# Fitting an antibody Fv to a Rhizobium T5orf172 domain protein

The site on this T5orf172 domain-containing protein from Rhizobium posed a problem of mixed chemistry. Its helices and loops set leucines and phenylalanines beside charged side chains of both signs. A binder had to cover the nonpolar surface without depriving those charges of water or a partner.

Target sequence: MPTVKDDYLYVLTHPLYPNLCKIGKTFRPKERLSTYNTSDPYRRFTFAHVEPVFDKNLGEKVVHGLLASFRIGRTEWFRCHPDDAVRTLRSIHASTFVTE

Starting Fv: VH: EVQLQESGPSLVKPSQTLSLTCSVTGDSVGDGINSWIRKFPGNKLEYMGYILAREHTNYHPSLKSRISITRDTSKNQYYLQLNSVTTEDTATYYCARYLLDYWGQGTSVTVSS VL: DIVLTQSPATLSVTPGDSVSLSCRASQSVDVLLHWYQQKSHESPRLLIKYAKYRESGIPSRFSGSGSGTDFTLSINSVETEDFGMYFCQQSKSRPWTFGGGTKLEIK

A model of the two together, with the target as the first chain:
């Protein structure tokens, strides 16, 4: 029986800000996205990527550290195109689901 | 399968610039962390620096004034340039990617008159 | 810079022995500590990432433990192919640094 780890990292995007993204963590991606969309009248927040990881707190810290120069103030938003953020997130190899 | 191979001169004279190439197959240099590491005589390893997908770099502070790491996605290569070398730069140079999951075979570089 | 001190510098064992290699950091690296093996005439190979997670393809006789400043790589029942150099490396604080290595050799 496959064991699904409930730690995830995500890259949050909004079409109004195509060159920005938020990098966050959750153990319930669908519920997390729904919560973001309660603050958008057109419900247009989406995840460009969701990655299962072995430790979401650690994973978030590592990715935020790699992208620190792009961080907007003290927020978890970055002046970084979502595709580049996804590449960075995947490059730390913290997934709990290795298919190799 | 991801493979990395270093290339460049094995002998460089003091004060010259050392230029090395890492050729990557099986993955894109536009993705992930592209690193250079060197191993000195005596088995001491030094993390020299890296370049990320958006050409964001980070360099070892002792090398910052003379190191440059760049990449060329069309050739799927990334590069090390180390200016003003001395005999203390004699080492085996490795390219490695991501969390240093993948390493090249290493290239021995001697700096000597 | 975070200094990683590995001990012992050399560890002489007979195949079948179980061993522990130590890595101590000069300040906390949390669990951002990774272990590599380098055999003669080979490139380093990642064994353990994030203190305790074994890389794909690494035998189960290798395990890692620790957090903060004190880390251990354990090899249960050393095999002849395990002899070589072992390095720890931290990715908590830039510049990222390696330990000085432990040479595992046949007694």
């Amino acid at each position: 029986m496959p064991t699904v780890k409930d730690d995830y990292l995500y890259v949050l995007t909004h079409p109004l800000y195509p060159n920005l993204c938020k990098i966050g963590k959750t153990f319930r991606p669908k519920e997390r996205l729904s919560t973001y969309n309660t603050s958008d009248p057109y419900r247009r927040f989406t995840f460009a990527h969701v990655e299962p990881v072995f430790d979401k707190n650690l994973g978030e810290k590592v990715v935020h550290g790699l992208l620190a120069s792009f961080r907007i103030g003290r927020t978890e938003w970055f002046r970084c195109h979502p595709d580049d953020a996804v590449r960075t997130l995947r490059s730390i190899h913290a997934s709990t689901f290795v298919t190799e | 399968e991801v493979q990395l191979q270093e290339s460049g001169p094995s002998l460089v004279k003091p004060s010259q610039t050392l230029s090395l190439t890492c050729s990557v197959t099986g993955d894109s240099v536009g993705d992930g962390i592209n690193s250079w590491i060197r191993k000195f005589p005596g088995n001491k390893l030094e993390y020299m620096g890296y370049i990320l997908a958006r050409e964001h770099t980070n360099y070892h502070p002792s090398l910052k004034s003379r190191i440059s790491i760049t990449r060329d996605t069309s050739k799927n290569q990334y590069y090390l340039q180390l200016n003003s070398v001395t005999t203390e730069d004699t080492a085996t140079y490795y390219c490695a990617r991501y969390l240093l999951d993948y390493w090249g075979q290493g290239t021995s570089v001697t700096v000597s008159s | 810079d975070i200094v990683l001190t590995q001990s012992p510098a050399t560890l002489s064992v007979t195949p079948g022995d179980s061993v522990s290699l130590s890595c101590r950091a000069s300040q906390s690296v949390d669990v951002l500590l990774h272990w590599y093996q380098q055999k003669s005439h080979e490139s380093p190979r990642l064994l353990i990432k994030y203190a305790k997670y074994r890389e794909s393809g690494i035998p189960s006789r290798f395990s890692g433990s620790g957090s903060g400043t004190d880390f251990t790589l354990s090899i249960n029942s050393v095999e002849t192919e395990d002899f070589g150099m072992y390095f720890c490396q931290q990715s908590k604080s830039r510049p990222w640094t390696f330990g000085g290595g432990t040479k595992l050799e046949i007694k």

All structures here were computed, and each verdict reflects a predicted interface rather than a measured affinity. Numbering runs sequentially along each chain, not by an antibody scheme. Binder residues are marked heavy or light. Each variant was built on the working design, the best found up to that point.

## 1. Heavy D31S/L52I

Heavy D31 formed a salt bridge with target R87, and heavy L52 lay against target L66. Replacing them with serine and isoleucine reduced predicted binding. No reliable pose emerged. Either the lost charge or the altered branching could have been responsible.

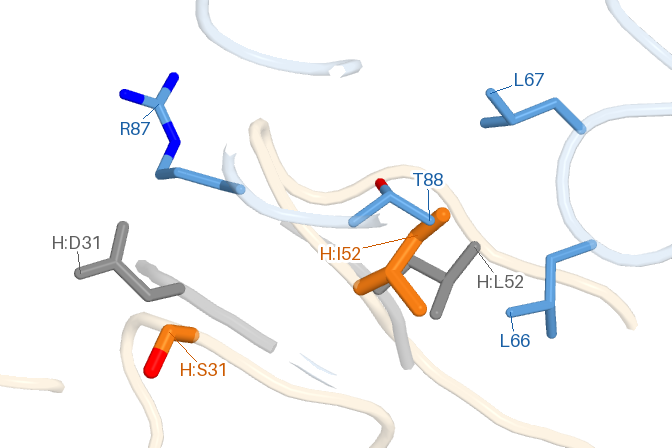
Heavy D31S/L52I near target L66 and R87, with old side chains gray, new ones orange and target residues blue. Dashes in these pictures mark polar contacts in a single prediction; the discussion ignores those that don't recur across predictions.

## 2. Light L32F

This edit put an aromatic ring in place of light L32, which touched target L58 and V62. Predicted binding was reduced, and the model could not place the Fv with confidence. A rigid ring may have been too bulky against this helix.

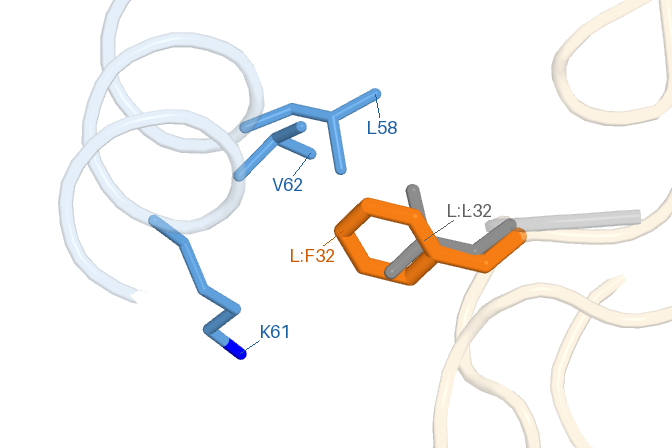
Light L32F overlaid on the earlier pose, with target L58, K61 and V62.

## 3. Light K49L

Light K49, a framework residue, hydrogen-bonded to the backbone of target H93. With leucine there, predicted binding was reduced. The pose was uncertain, but leucine's side chain cannot donate a hydrogen bond, which may explain the loss.

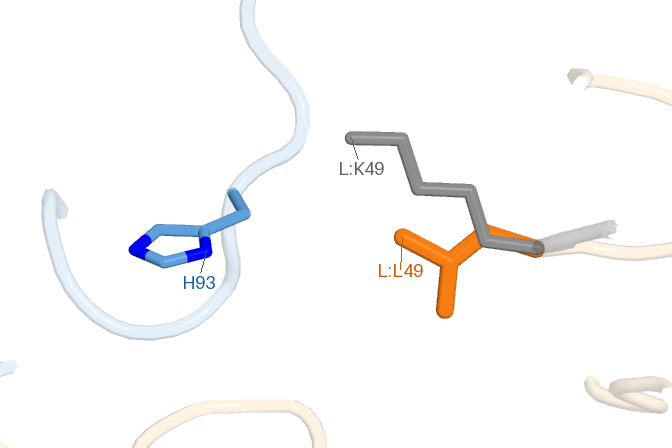
Light K49L overlaid on the earlier pose, with target H93.

## 4. Heavy A53I

Heavy A53, in CDR-H2, only grazed target R87. Enlarging it to isoleucine improved predicted binding, and the variant became the working design.

The new side chain packed against target L67, F70 and D84, probably covering nonpolar surface that alanine could not reach. The pose also shifted: light Y50 gained target V62 and light Y53 gained target L58, while some packing by heavy R54, heavy D101 and light V31 was lost.

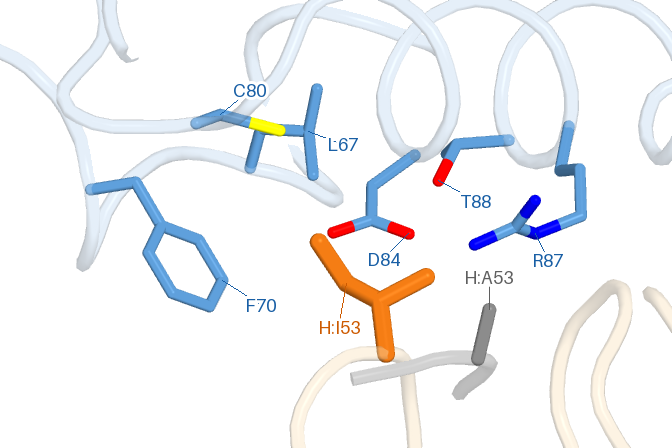
Heavy A53I with target L67, F70, D84 and R87.

## 5. Light Y50L

Light Y50, in CDR-L2, now rested on target L58, V62 and F97. Leucine in its place sharply reduced predicted binding and left no dependable pose. Nonpolar character alone apparently could not replace tyrosine's broad ring and hydroxyl.

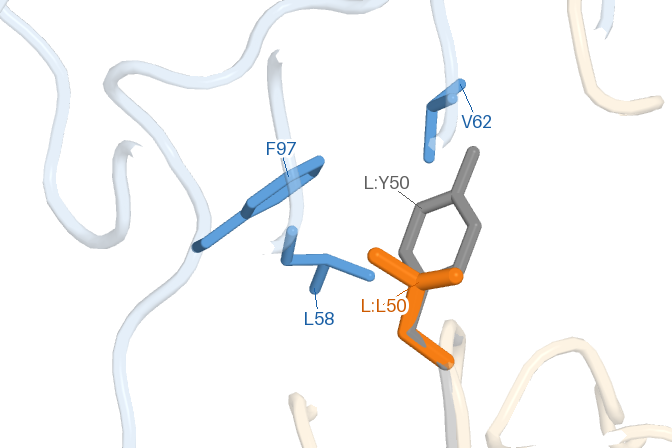
Light Y50L overlaid on the earlier pose, with target L58, V62 and F97.

## 6. Light Y50K

Lysine was next to replace light Y50 against the same target residues. Predicted binding was greatly reduced, with the pose unresolved. A flexible, charged chain was presumably a poor cover for this hydrophobic patch.

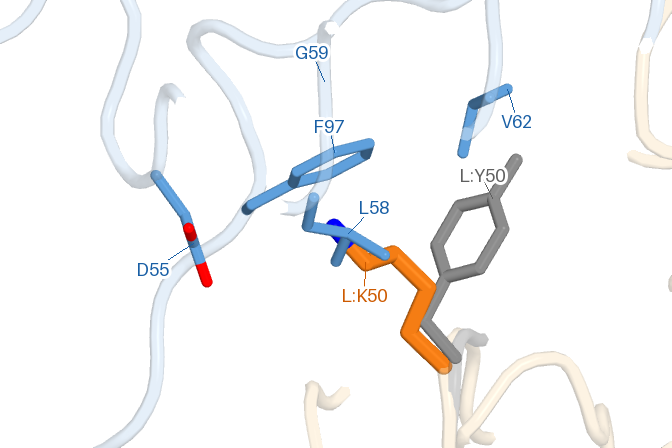
Light Y50K overlaid on the earlier pose, with target D55, L58, V62 and F97.

## 7. Light Y50A

Alanine trimmed light Y50 to a methyl group, removing the ring that met target L58, V62 and F97. The reduction in predicted binding was large, and no trustworthy pose resulted. Since leucine, lysine and alanine all fared badly, the ring they lacked was the likeliest common cause.

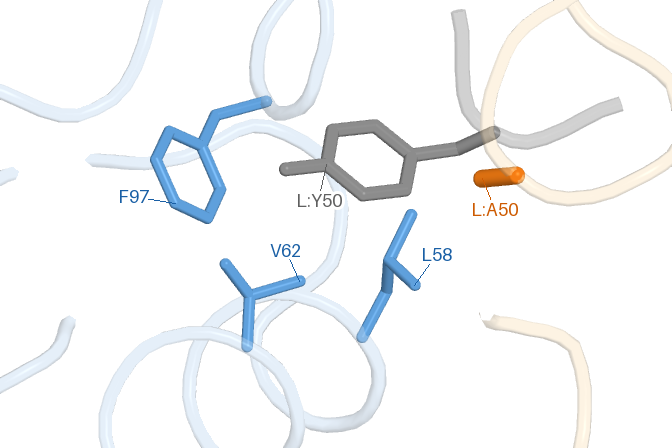
Light Y50A with target L58, V62 and F97.

## 8. Heavy I53R

Arginine replaced heavy I53, which packed on target L67, F70 and D84. Predicted binding was much reduced, and the Fv had no convincing placement. Although target D84 offered an opposite charge, arginine's length and polarity probably suited the nonpolar neighbors poorly.

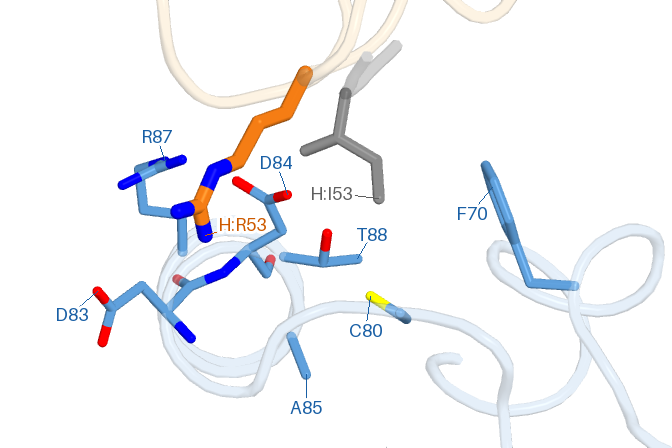
Heavy I53R overlaid on the earlier pose, with target F70, D84 and R87.

## 9. Heavy R54D and light D30E

Both edits altered salt bridges: heavy R54 paired with target D84, and light D30 with target K61. Together they reduced predicted binding steeply, leaving the pose in doubt. Facing target D84 with another acid was the more obvious liability, but the longer light-chain glutamate was never tested alone.

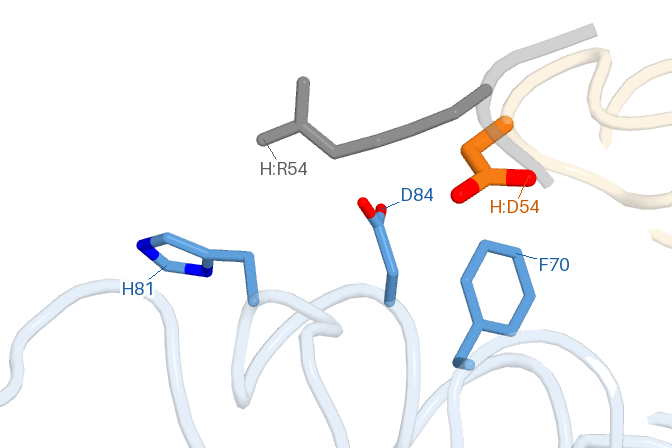
Heavy R54D with target F70, H81 and D84.

## 10. Light K49A/Y50R

In the working design, light K49 touched target F97, and light Y50 covered target L58, V62 and F97. Changing them to alanine and arginine greatly reduced predicted binding. No credible pose was found. Losing the tyrosine could have sufficed, so the alanine's effect remained unknown.

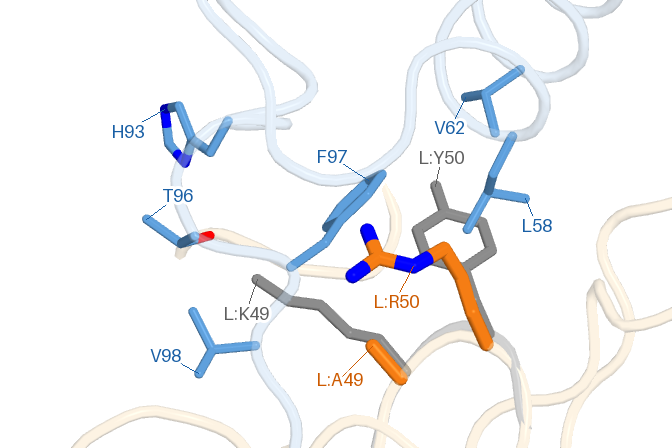
Light K49A/Y50R overlaid on the earlier pose, with target L58, V62 and F97.

## 11. Light Y50S/Y53F

Serine replaced light Y50 on its hydrophobic patch. Phenylalanine replaced light Y53, which touched target F54, L58, F97 and V98 and hydrogen-bonded to target D55. Predicted binding was severely reduced, without a reliable pose. Phenylalanine could not keep that hydrogen bond, but removal of the light Y50 ring might alone account for the result.

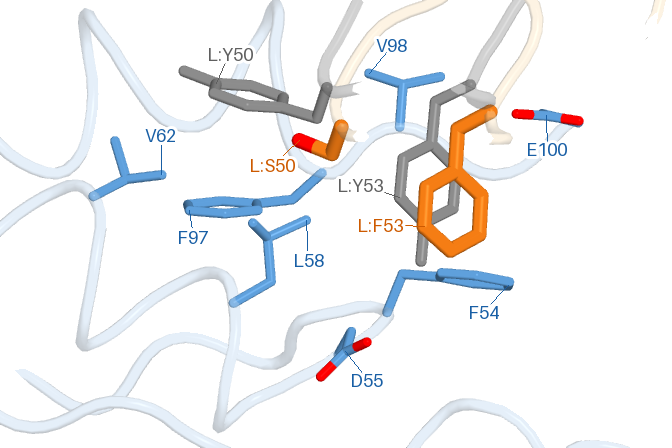
Light Y50S/Y53F with target F54, D55, L58, V62 and F97.

## 12. Heavy Y98H and light K92Q

Heavy Y98, in CDR-H3, lay against target S91 and H93, while light K92, in CDR-L3, had no consistent partner. With histidine and glutamine in these places, predicted binding improved, and both edits were carried forward.

Heavy H98 kept the contact with target S91, and light Q92 hydrogen-bonded to target K61, although light Y53 no longer packed on target L58. A neutral amide plausibly suited target K61 better than another lysine did, but neither edit could be credited separately.

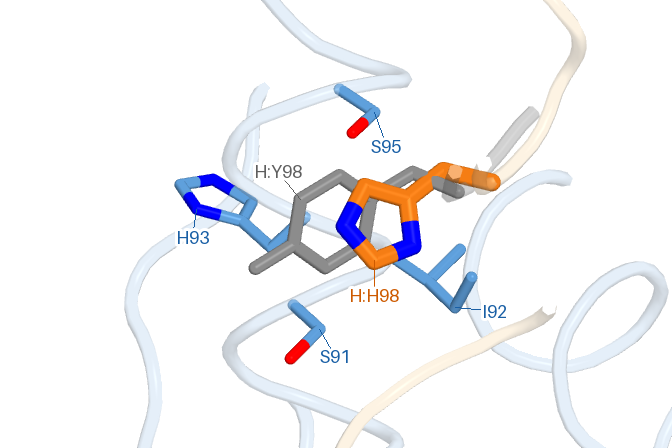
Heavy Y98H with target S91, H93 and S95.

## 13. Heavy D31V/I53D

Valine replaced heavy D31, the salt-bridge partner of target R87, and aspartate replaced heavy I53 against target L67, F70 and D84. Predicted binding was markedly reduced.

Heavy V31 still touched target R87 but could not pair with its charge. Heavy D53 lost the nonpolar contacts and sat close to the like-charged target D84, and heavy H56 lost its hydrogen bond to target S69. Repulsion and poorer packing were likely contributors, though the edits were not separated.

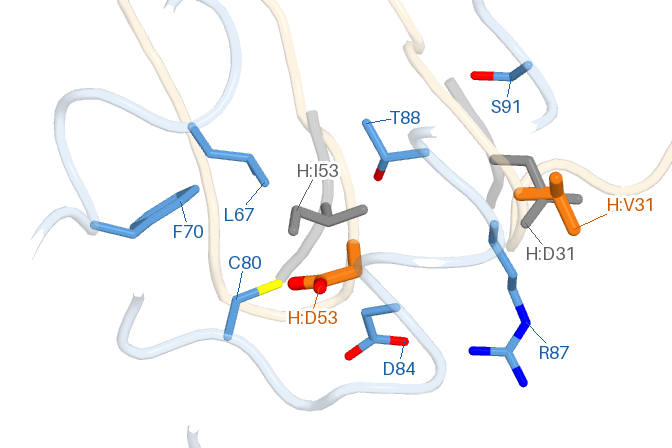
Heavy D31V/I53D with target L67, F70, D84 and R87.

## 14. Light E55M

Light E55, in CDR-L2, made no lasting contact with the target. Methionine there improved predicted binding and joined the working design.

Light M55 packed on target S95 and F97, where a flexible nonpolar chain probably fitted better than a carboxylate. The pose shifted, with the backbone of heavy G32 hydrogen-bonding to that of target R87, and the backbone of heavy I33 to target S91. Heavy D31 lost its salt bridge with target R87, so that pairing was apparently dispensable in this pose.

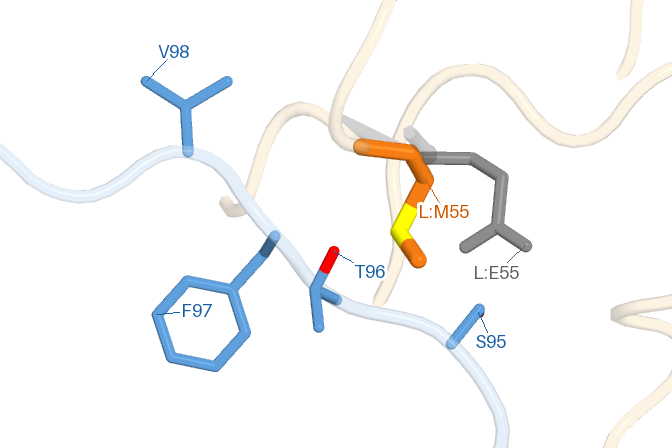
Light E55M with target S95, T96, F97 and V98.

## 15. Light L32W

Light L32, by now resting on target K61, was changed to tryptophan. Predicted binding was reduced by a wide margin.

The indole reached target L58, K61 and V62, but light D30 lost its salt bridge with target K61, and heavy I33 lost its packing on target S91. As with phenylalanine, bulk seemed to be the trouble: the added contacts came at the expense of others.

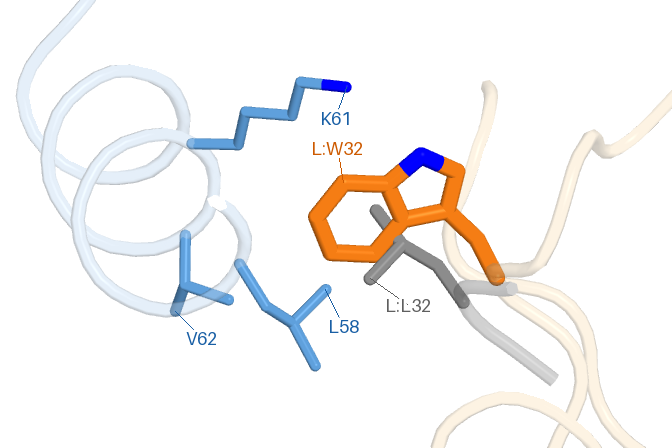
Light L32W with target L58, K61 and V62.

## 16. Heavy G30A

Heavy G30, in CDR-H1, barely brushed target R87. Alanine left predicted binding essentially unchanged, and glycine was kept. The added methyl made equally marginal contact, so it probably had little to offer.

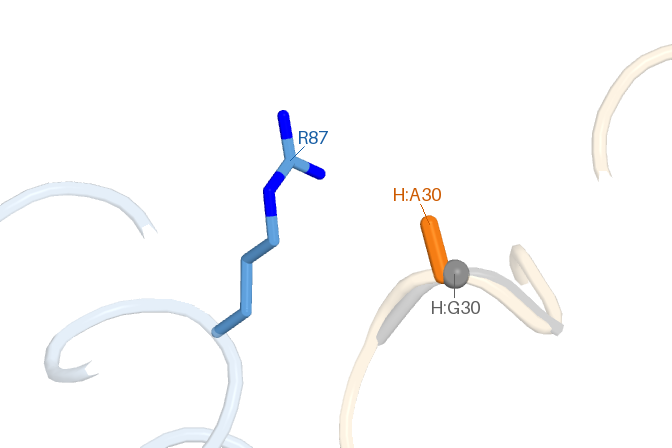
Heavy G30A with target R87.

## 17. Heavy D101E

Heavy D101, in CDR-H3, packed on target A94 and S95 and hydrogen-bonded to the latter. Lengthening it to glutamate reduced predicted binding.

Heavy E101 still touched target S95, but without the hydrogen bond. Heavy Y102 lost its bond to the target A94 backbone, and heavy I33 lost packing on target L66 and S91. The heavy D31 salt bridge with target R87 returned but did not compensate. The extra methylene probably disturbed a closely spaced polar network.

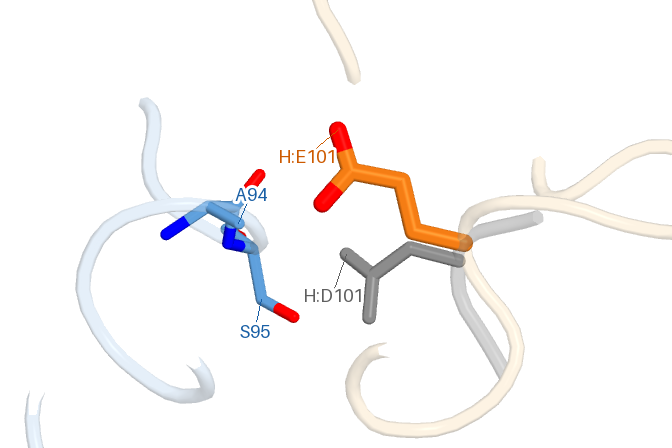
Heavy D101E with target A94 and S95.

## The final design and what the target favors

The best design was variant 14, carrying heavy A53I/Y98H and light E55M/K92Q. Its predicted binding was far better than that of the start, and its interface was modelled with confidence.

Final Fv: VH: EVQLQESGPSLVKPSQTLSLTCSVTGDSVGDGINSWIRKFPGNKLEYMGYILIREHTNYHPSLKSRISITRDTSKNQYYLQLNSVTTEDTATYYCARHLLDYWGQGTSVTVSS VL: DIVLTQSPATLSVTPGDSVSLSCRASQSVDVLLHWYQQKSHESPRLLIKYAKYRMSGIPSRFSGSGSGTDFTLSINSVETEDFGMYFCQQSQSRPWTFGGGTKLEIK

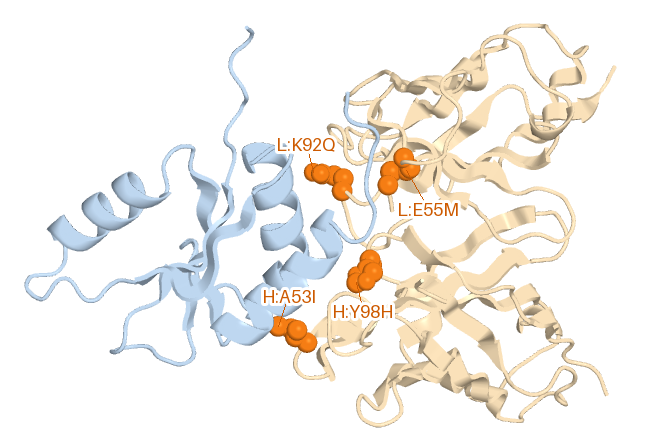
The final complex, with the target pale blue, the binder pale orange and side chains that differ from the start as orange spheres.

The predictions favored nonpolar side chains of the right shape: tyrosine at light 50 over target F54, L58 and V62, isoleucine at heavy 53 against target L67 and F70, and methionine at light 55 beside target F97. Light Y53 also covered target F54 and F97, while heavy I33 and light W96 covered target L66, though these were not tested individually.

Around that packing, the favored model paired heavy R54 with target D84, and light D30 and Q92 with target K61. Heavy H98 hydrogen-bonded to target S91, and the short acid at heavy 101 to target S95.

The predictions argued against removing the light Y50 ring, placing a charge at heavy 53, putting an aromatic at light 32, swapping light K49 for leucine, or lengthening heavy D101. They favored filling unused space beside hydrophobic target residues while preserving the spacing of nearby polar contacts.